A tryptophan, with its broad, flat ring, sits just after a cysteine and a proline in a helix of the target, a UPF0033 domain-containing protein from unclassified Desulfobacteraceae. The binder is a nanobody, numbered sequentially along its chain. Every structure and every change in binding described here comes from computer prediction, with nothing measured at the bench.

Target sequence: MKRLEDAEKKSDRVLDLRGWSCPWCILKAKSLLLRMSKGQILEVLSTDPEAQINFPLILKKSKDRVIKVEQHKEYFHLFLLRG

Starting nanobody: QVQLVESGGGSVQAGGSLRLSCAASGNLSGLLVMGWFRQAPGKEREGVAALFSFLGSLYYADSVKGRFTVSLDNAKNTVYLQMNSLKPEDTALYYCAALYANPDSGDDPGDVLLYWGQGTQVTVSA

Backbone model:
Amino acid sequence: MKRLEDAEKKSDRVLDLRGWSCPWCILKAKSLLLRMSKGQILEVLSTDPEAQINFPLILKKSKDRVIKVEQHKEYFHLFLLRG
Amino acid sequence: QVQLVESGGGSVQAGGSLRLSCAASGNLSGLLVMGWFRQAPGKEREGVAALFSFLGSLYYADSVKGRFTVSLDNAKNTVYLQMNSLKPEDTALYYCAALYANPDSGDDPGDVLLYWGQGTQVTVSA
């Protein structure tokens, strides 16, 4: 039975990269994205402010997209669409 | 389209040094990130050192900072990992990895592709 609150979650996979610096975060995320089906969403947890700049720059050279960023007090979530 | 070939692995005693090479067969102009990973038996592959060539930034895992240095020789299409003050816990299979922008030849953007080398073994004796 699905929880009703989980219907609002928009990710198919979660990758926790808190404490990881770019470009490690990008390499790990892209490795997982490449194994995901078109239209799936990868949620990345990160503490590296460069990730918010570098993910869009790298992914825009492909069909993958950063579709959402959620800020939290000490970390943030990046939602990456597999294109 | 791109091949990565590692070399320079071997056996060395603790405190020693090794220099790994990762030669790329192809044009580095599409290169976005070039990095080194390692994997010890029974452990997950972990990042070691990387060059974000788009910005010229260098990155190191905390466990290797001050001991390892990554550098690029554009003329030889080769990335190096200089490993100094080696410890037994540095023993692992070391992989070179690269993200390349594969330029689109039509209406669609291309993709960013991930390439891996075959790995080169580093063994550090106590």

The first design makes the replacement G110R in the binder's CDR3. The starting nanobody has no reliable placement on the target, so Gly110 has no contacts to report. The replacement is predicted to be damaging. The complex remains uncertain, leaving no structural explanation.

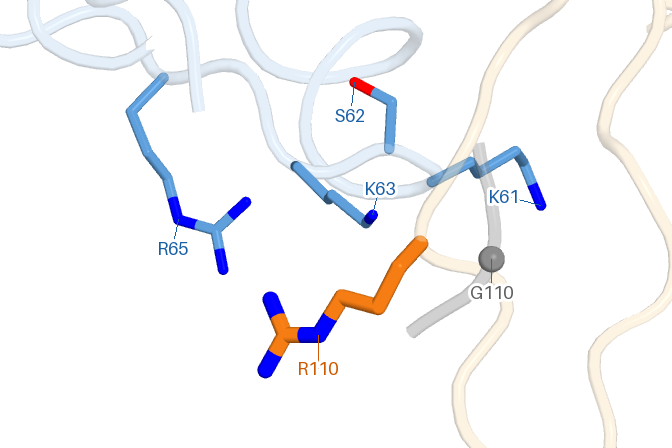
G110R near the target's Lys61, Ser62, Lys63 and Arg65, with the old side chain gray, the new one orange and target residues blue. Only one of the repeated predictions is pictured each time, with dashes for its possible hydrogen bonds; the discussion ignores those that don't recur across predictions.

V33G removes the side chain of Val33 in CDR1, whose partners are likewise unknown. The prediction is that this is damaging. Glycine offers less surface and a looser backbone, but with neither version convincingly docked, that explanation is a guess.

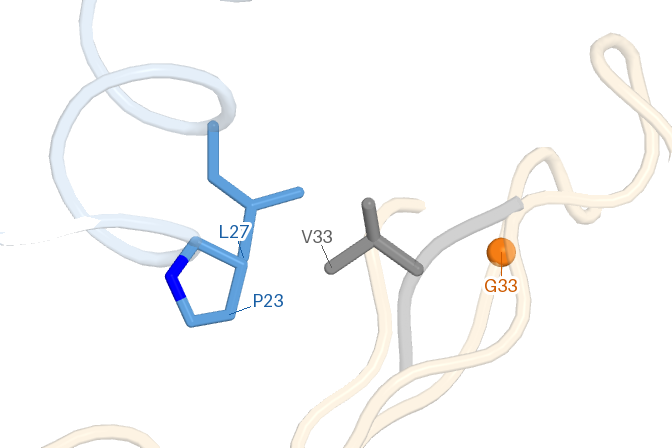
V33G with the target's Pro23 and Leu27.

L99I swaps Leu99 in CDR3, also without established contacts, for its isomer. This too is predicted to be damaging. No trustworthy complex emerges to show why, and the starting sequence remains the running best.

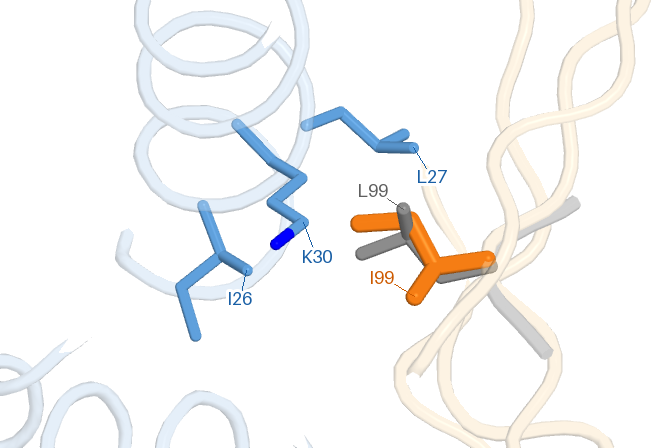
L99I beside the target's Ile26, Leu27 and Lys30.

In CDR2, F54V shrinks Phe54, another residue with no assignable partner. The replacement is predicted to be advantageous. The nanobody now takes up a credible position, with Val54 against the target's Leu57. A compact hydrophobic group may fit where the ring did not. F54V is carried forward.

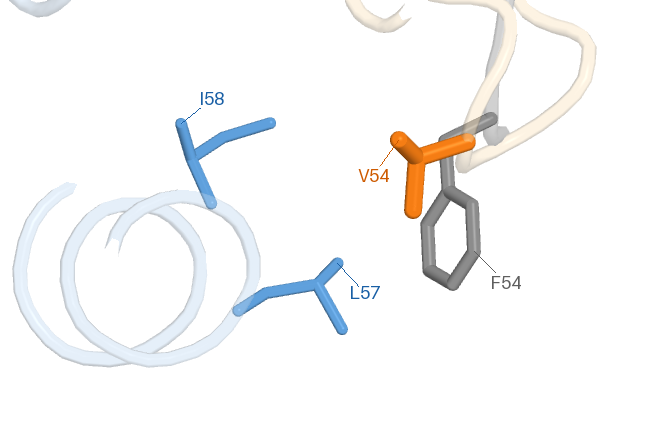
F54V next to the target's Leu57 and Ile58.

In this complex, the binder's Leu99 rests on the target's Leu27 and Lys30. L99T puts a shorter, partly polar residue there, and is predicted to be severely damaging. The docking becomes unreliable again. Threonine probably cannot cover the greasy surface offered by a leucine and the hydrocarbon stem of a lysine.

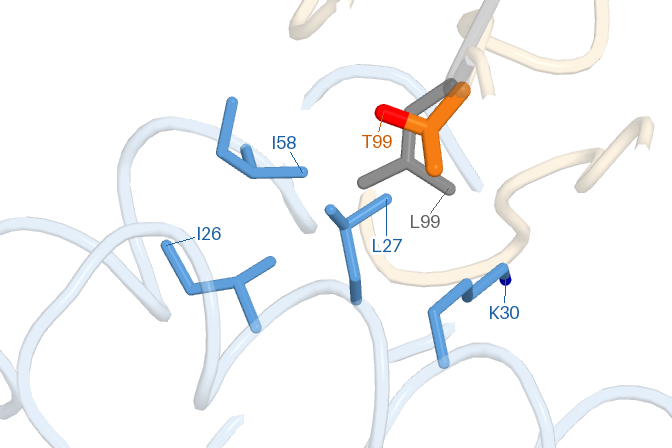
L99T, laid onto the earlier design's pose, with the target's Ile26, Leu27, Lys30 and Ile58.

G110R is now tried alongside Val54, in a design where Gly110 only grazes the target's Lys61, Ser62 and Lys63. Here it is predicted to be advantageous. Arg110 lies against all three and hydrogen-bonds to the backbone of Ser62. The binder's Tyr59 also reaches the target's Cys22, and its Val112 reaches Ile58. The added contact apparently outweighs any repulsion from the lysines, though perhaps only once the nanobody is seated, since the same replacement fared differently in the starting sequence. Arg110 joins the running best.

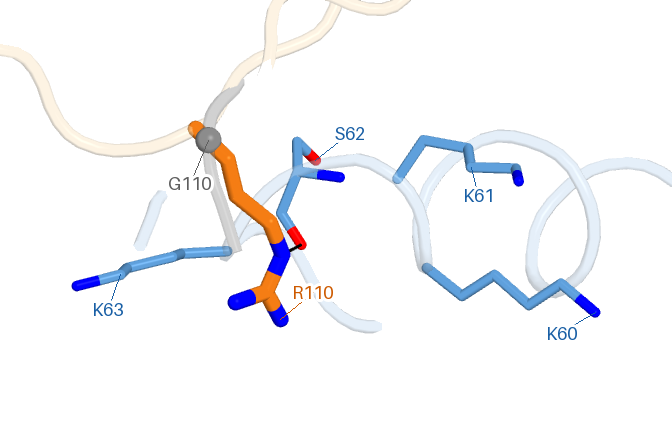
G110R with the target's Lys60, Lys61, Ser62 and Lys63.

Ala50 in CDR2 touches the target's Pro23 and Trp24, the tryptophan introduced above. A50I enlarges it, with an effect predicted to be strongly damaging. No dependable binding arrangement survives. The two target rings probably leave room for a methyl group and little more.

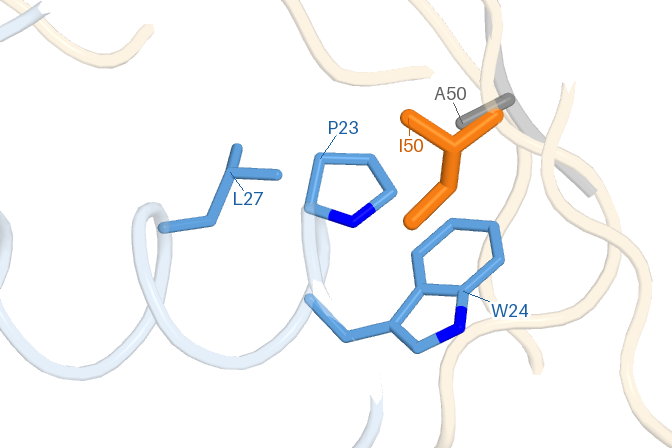
A50I, superimposed on the earlier design's pose, with the target's Pro23, Trp24 and Leu27.

L55R replaces a CDR2 leucine that leans on the target's Leu57. An advantageous effect is predicted. Arg55 keeps that contact and adds a hydrogen bond to the target's Asn54. Arginine seems suited to this boundary between nonpolar and polar surface, because its stem can pack while its tip donates hydrogen bonds. The running best now carries F54V/L55R/G110R.

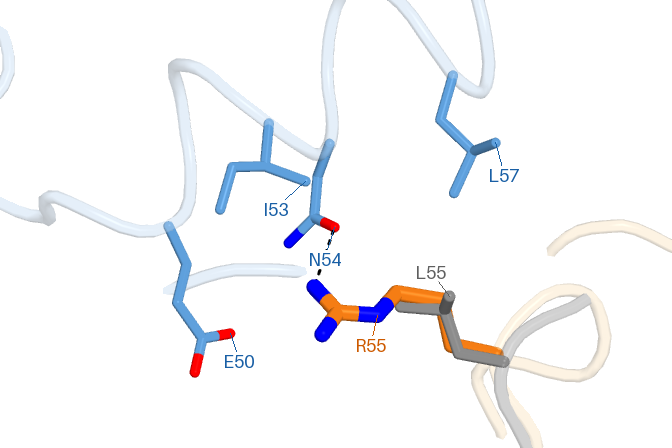
L55R among the target's Glu50, Ile53, Asn54 and Leu57.

L99F puts an aromatic ring where the binder's leucine meets the target's Leu27 and Lys30. It is predicted to be severely damaging, and the nanobody loses its defined position. Threonine and isoleucine also fared worse than leucine, the latter in an undocked background, which suggests that this position depends on shape as well as hydrophobicity.

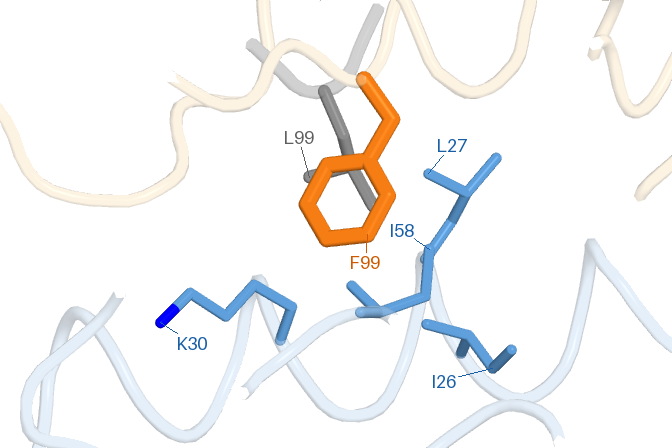
L99F with the target's Ile26, Leu27, Lys30 and Ile58.

The ring of Phe52 in CDR2 spans the target's Ile26, Asn54 and Ile58. F52I makes it aliphatic and is predicted to be tolerated, with essentially no change. Ile52 settles on the target's Pro23 instead, while the binder's Val112 loses touch with Ile58. One nonpolar contact may be standing in for others. The running best keeps Phe52.

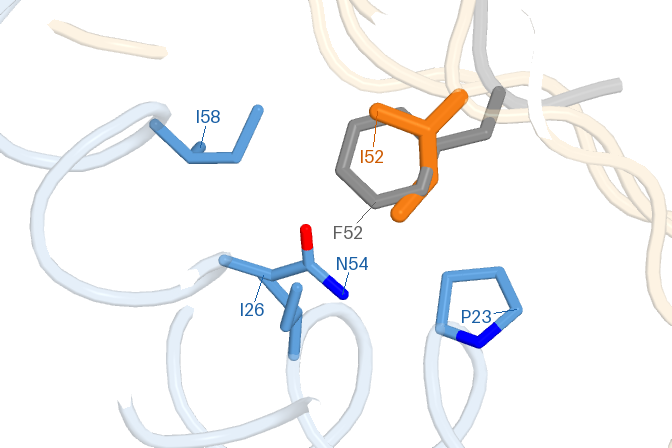
F52I amid the target's Pro23, Ile26, Asn54 and Ile58.

L113M alters a CDR3 leucine that just brushes the target's Leu34. The replacement is predicted to be neutral. Met113 makes fuller contact with Leu34, but this peripheral packing seems to add little, and Leu113 stays.

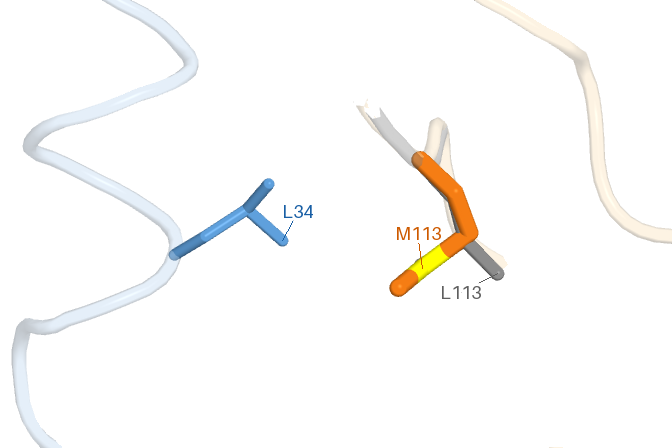
L113M beside the target's Leu34.

V54R exchanges the binder's valine, seated on the target's Leu57, for arginine. The prediction marks this as severely damaging, and no credible complex remains. Both phenylalanine and arginine do worse than valine, so bulk is a plausible cause. Positive charge near the target's Lys61 could add to the cost.

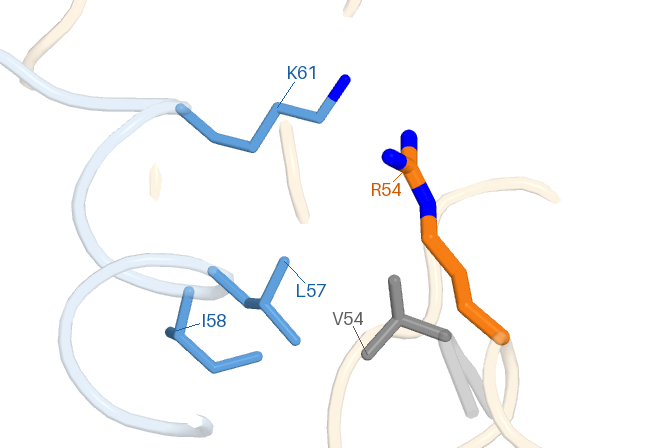
V54R with the target's Leu57, Ile58 and Lys61.

F52D brings a carboxylate to the spot where Phe52 covers the target's Ile26, Asn54 and Ile58. This is predicted to be highly damaging. The binder's placement becomes uncertain. Since isoleucine is tolerated, the position probably needs hydrophobic bulk more than a ring, and aspartate would have to shed water with no opposite charge to compensate.

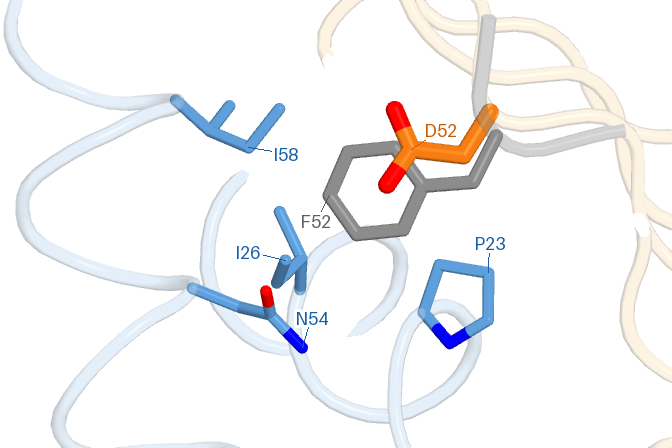
F52D near the target's Pro23, Ile26, Asn54 and Ile58.

Val112 in CDR3 nestles among the target's Lys30, Ile58, Lys61 and Ser62. V112N makes it polar, a replacement predicted to be advantageous. Asn112 still packs on Lys30 and now hydrogen-bonds to both that lysine and the backbone of Lys61.

The interface also shifts. The backbone of the binder's Trp36 gains a hydrogen bond to the target's Trp24, and its Phe37 meets Trp20, although its Arg45 comes close to the like-charged Lys28. The binder's Tyr59 loses the target's Cys22 and Glu50, and its Leu99 leaves Leu27. The benefit may come from the amide's two hydrogen bonds, the repositioning, or both. V112N enters the running best.

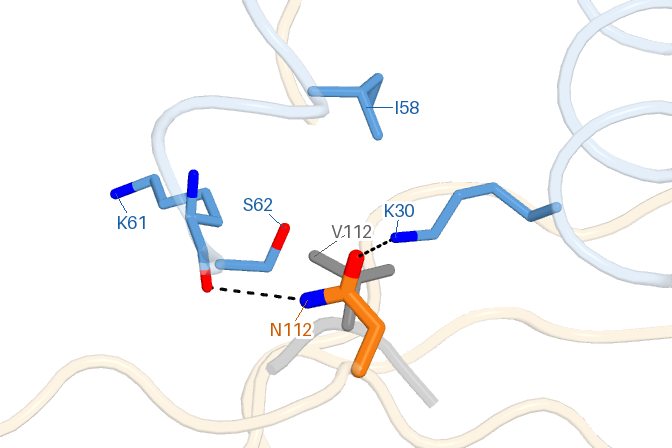
V112N among the target's Lys30, Ile58, Lys61 and Ser62.

N112I trades that asparagine, bonded to the target's Lys30 and the Lys61 backbone, for a branched hydrocarbon. It is predicted to be severely damaging. Ile112 touches the same four residues that valine did. The binder's Val54 gains the target's Ile58, its Leu99 regains Leu27, and its Asp111 forms a salt bridge with Lys30, while its Arg45 moves away from Lys28. However, both hydrogen bonds at position 112 disappear, as do those from the binder's Trp36 and Ala49 backbones to the target's Trp24. Extra packing apparently cannot make up for them.

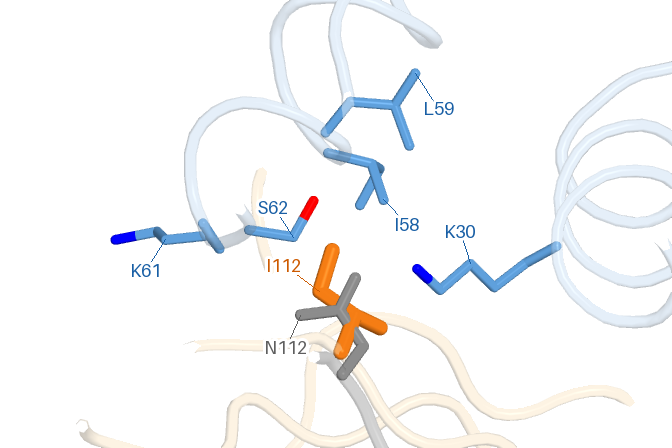
N112I with the target's Lys30, Ile58, Leu59, Lys61 and Ser62.

N112E replaces the same doubly hydrogen-bonded asparagine with a longer, negative side chain. The predicted effect is damaging, though less so than with isoleucine. Glu112 forms a salt bridge with the target's Lys30 and touches Ser62, but it approaches the negative Asp64 and cannot donate a hydrogen bond to the Lys61 backbone. The binder's Arg45 and Leu99 pick up the target's Trp20 and Ile58, respectively, while its Phe52 loses Ile58 and its Asp111 and Leu114 lose Leu34. A neutral amide, able to both donate and accept, seems the better match.

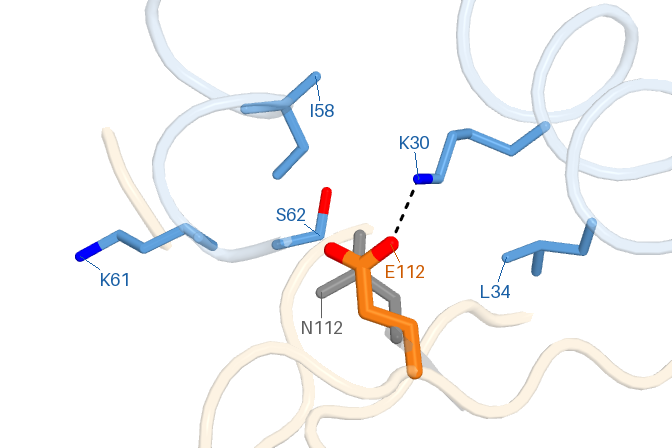
N112E near the target's Lys30, Leu34, Ile58, Lys61 and Ser62.

The best design overall is F54V/L55R/G110R/V112N, which has a confidently modelled interface and is predicted to bind far better than the start.

Final nanobody: QVQLVESGGGSVQAGGSLRLSCAASGNLSGLLVMGWFRQAPGKEREGVAALFSVRGSLYYADSVKGRFTVSLDNAKNTVYLQMNSLKPEDTALYYCAALYANPDSGDDPRDNLLYWGQGTQVTVSA

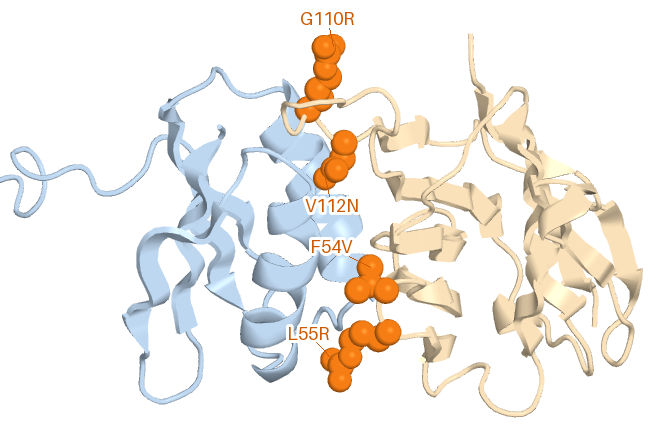
The whole final complex, with the target pale blue, the binder pale orange and the side chains that differ from the start as orange spheres.

Against this target, the predictions favor close-fitting nonpolar cover over the helical surface around Pro23, Trp24 and Leu27. The binder's Val33, Phe37, Ala50, Tyr59 and Ala97 provide it, and the backbones of its Trp36 and Ala49 hydrogen-bond to the target's Trp24. Binder position 50 is best left small, position 52 needs a sizeable hydrophobic group, and position 99, against the target's Lys30, prefers leucine to every alternative tried.

Around that core, the predictions favor polar groups with specific partners. The binder's Asn112 links the target's Lys30 and Lys61 backbone, and its Arg55 bonds to Asn54 and, in the final model, forms a salt bridge with Glu50. Further along, the binder's Leu114 and Trp116 cover the target's Ser31, and its Asp111 pairs with Arg82. Valine at binder position 54 and arginine at 110 were each favored when introduced into the designs that led here, though neither shows a clear contact in the final model. The choices to avoid are bulk at binder positions 50 and 54, glycine at 33, aspartate at 52, and a hydrophobic or acidic residue in place of the amide at 112.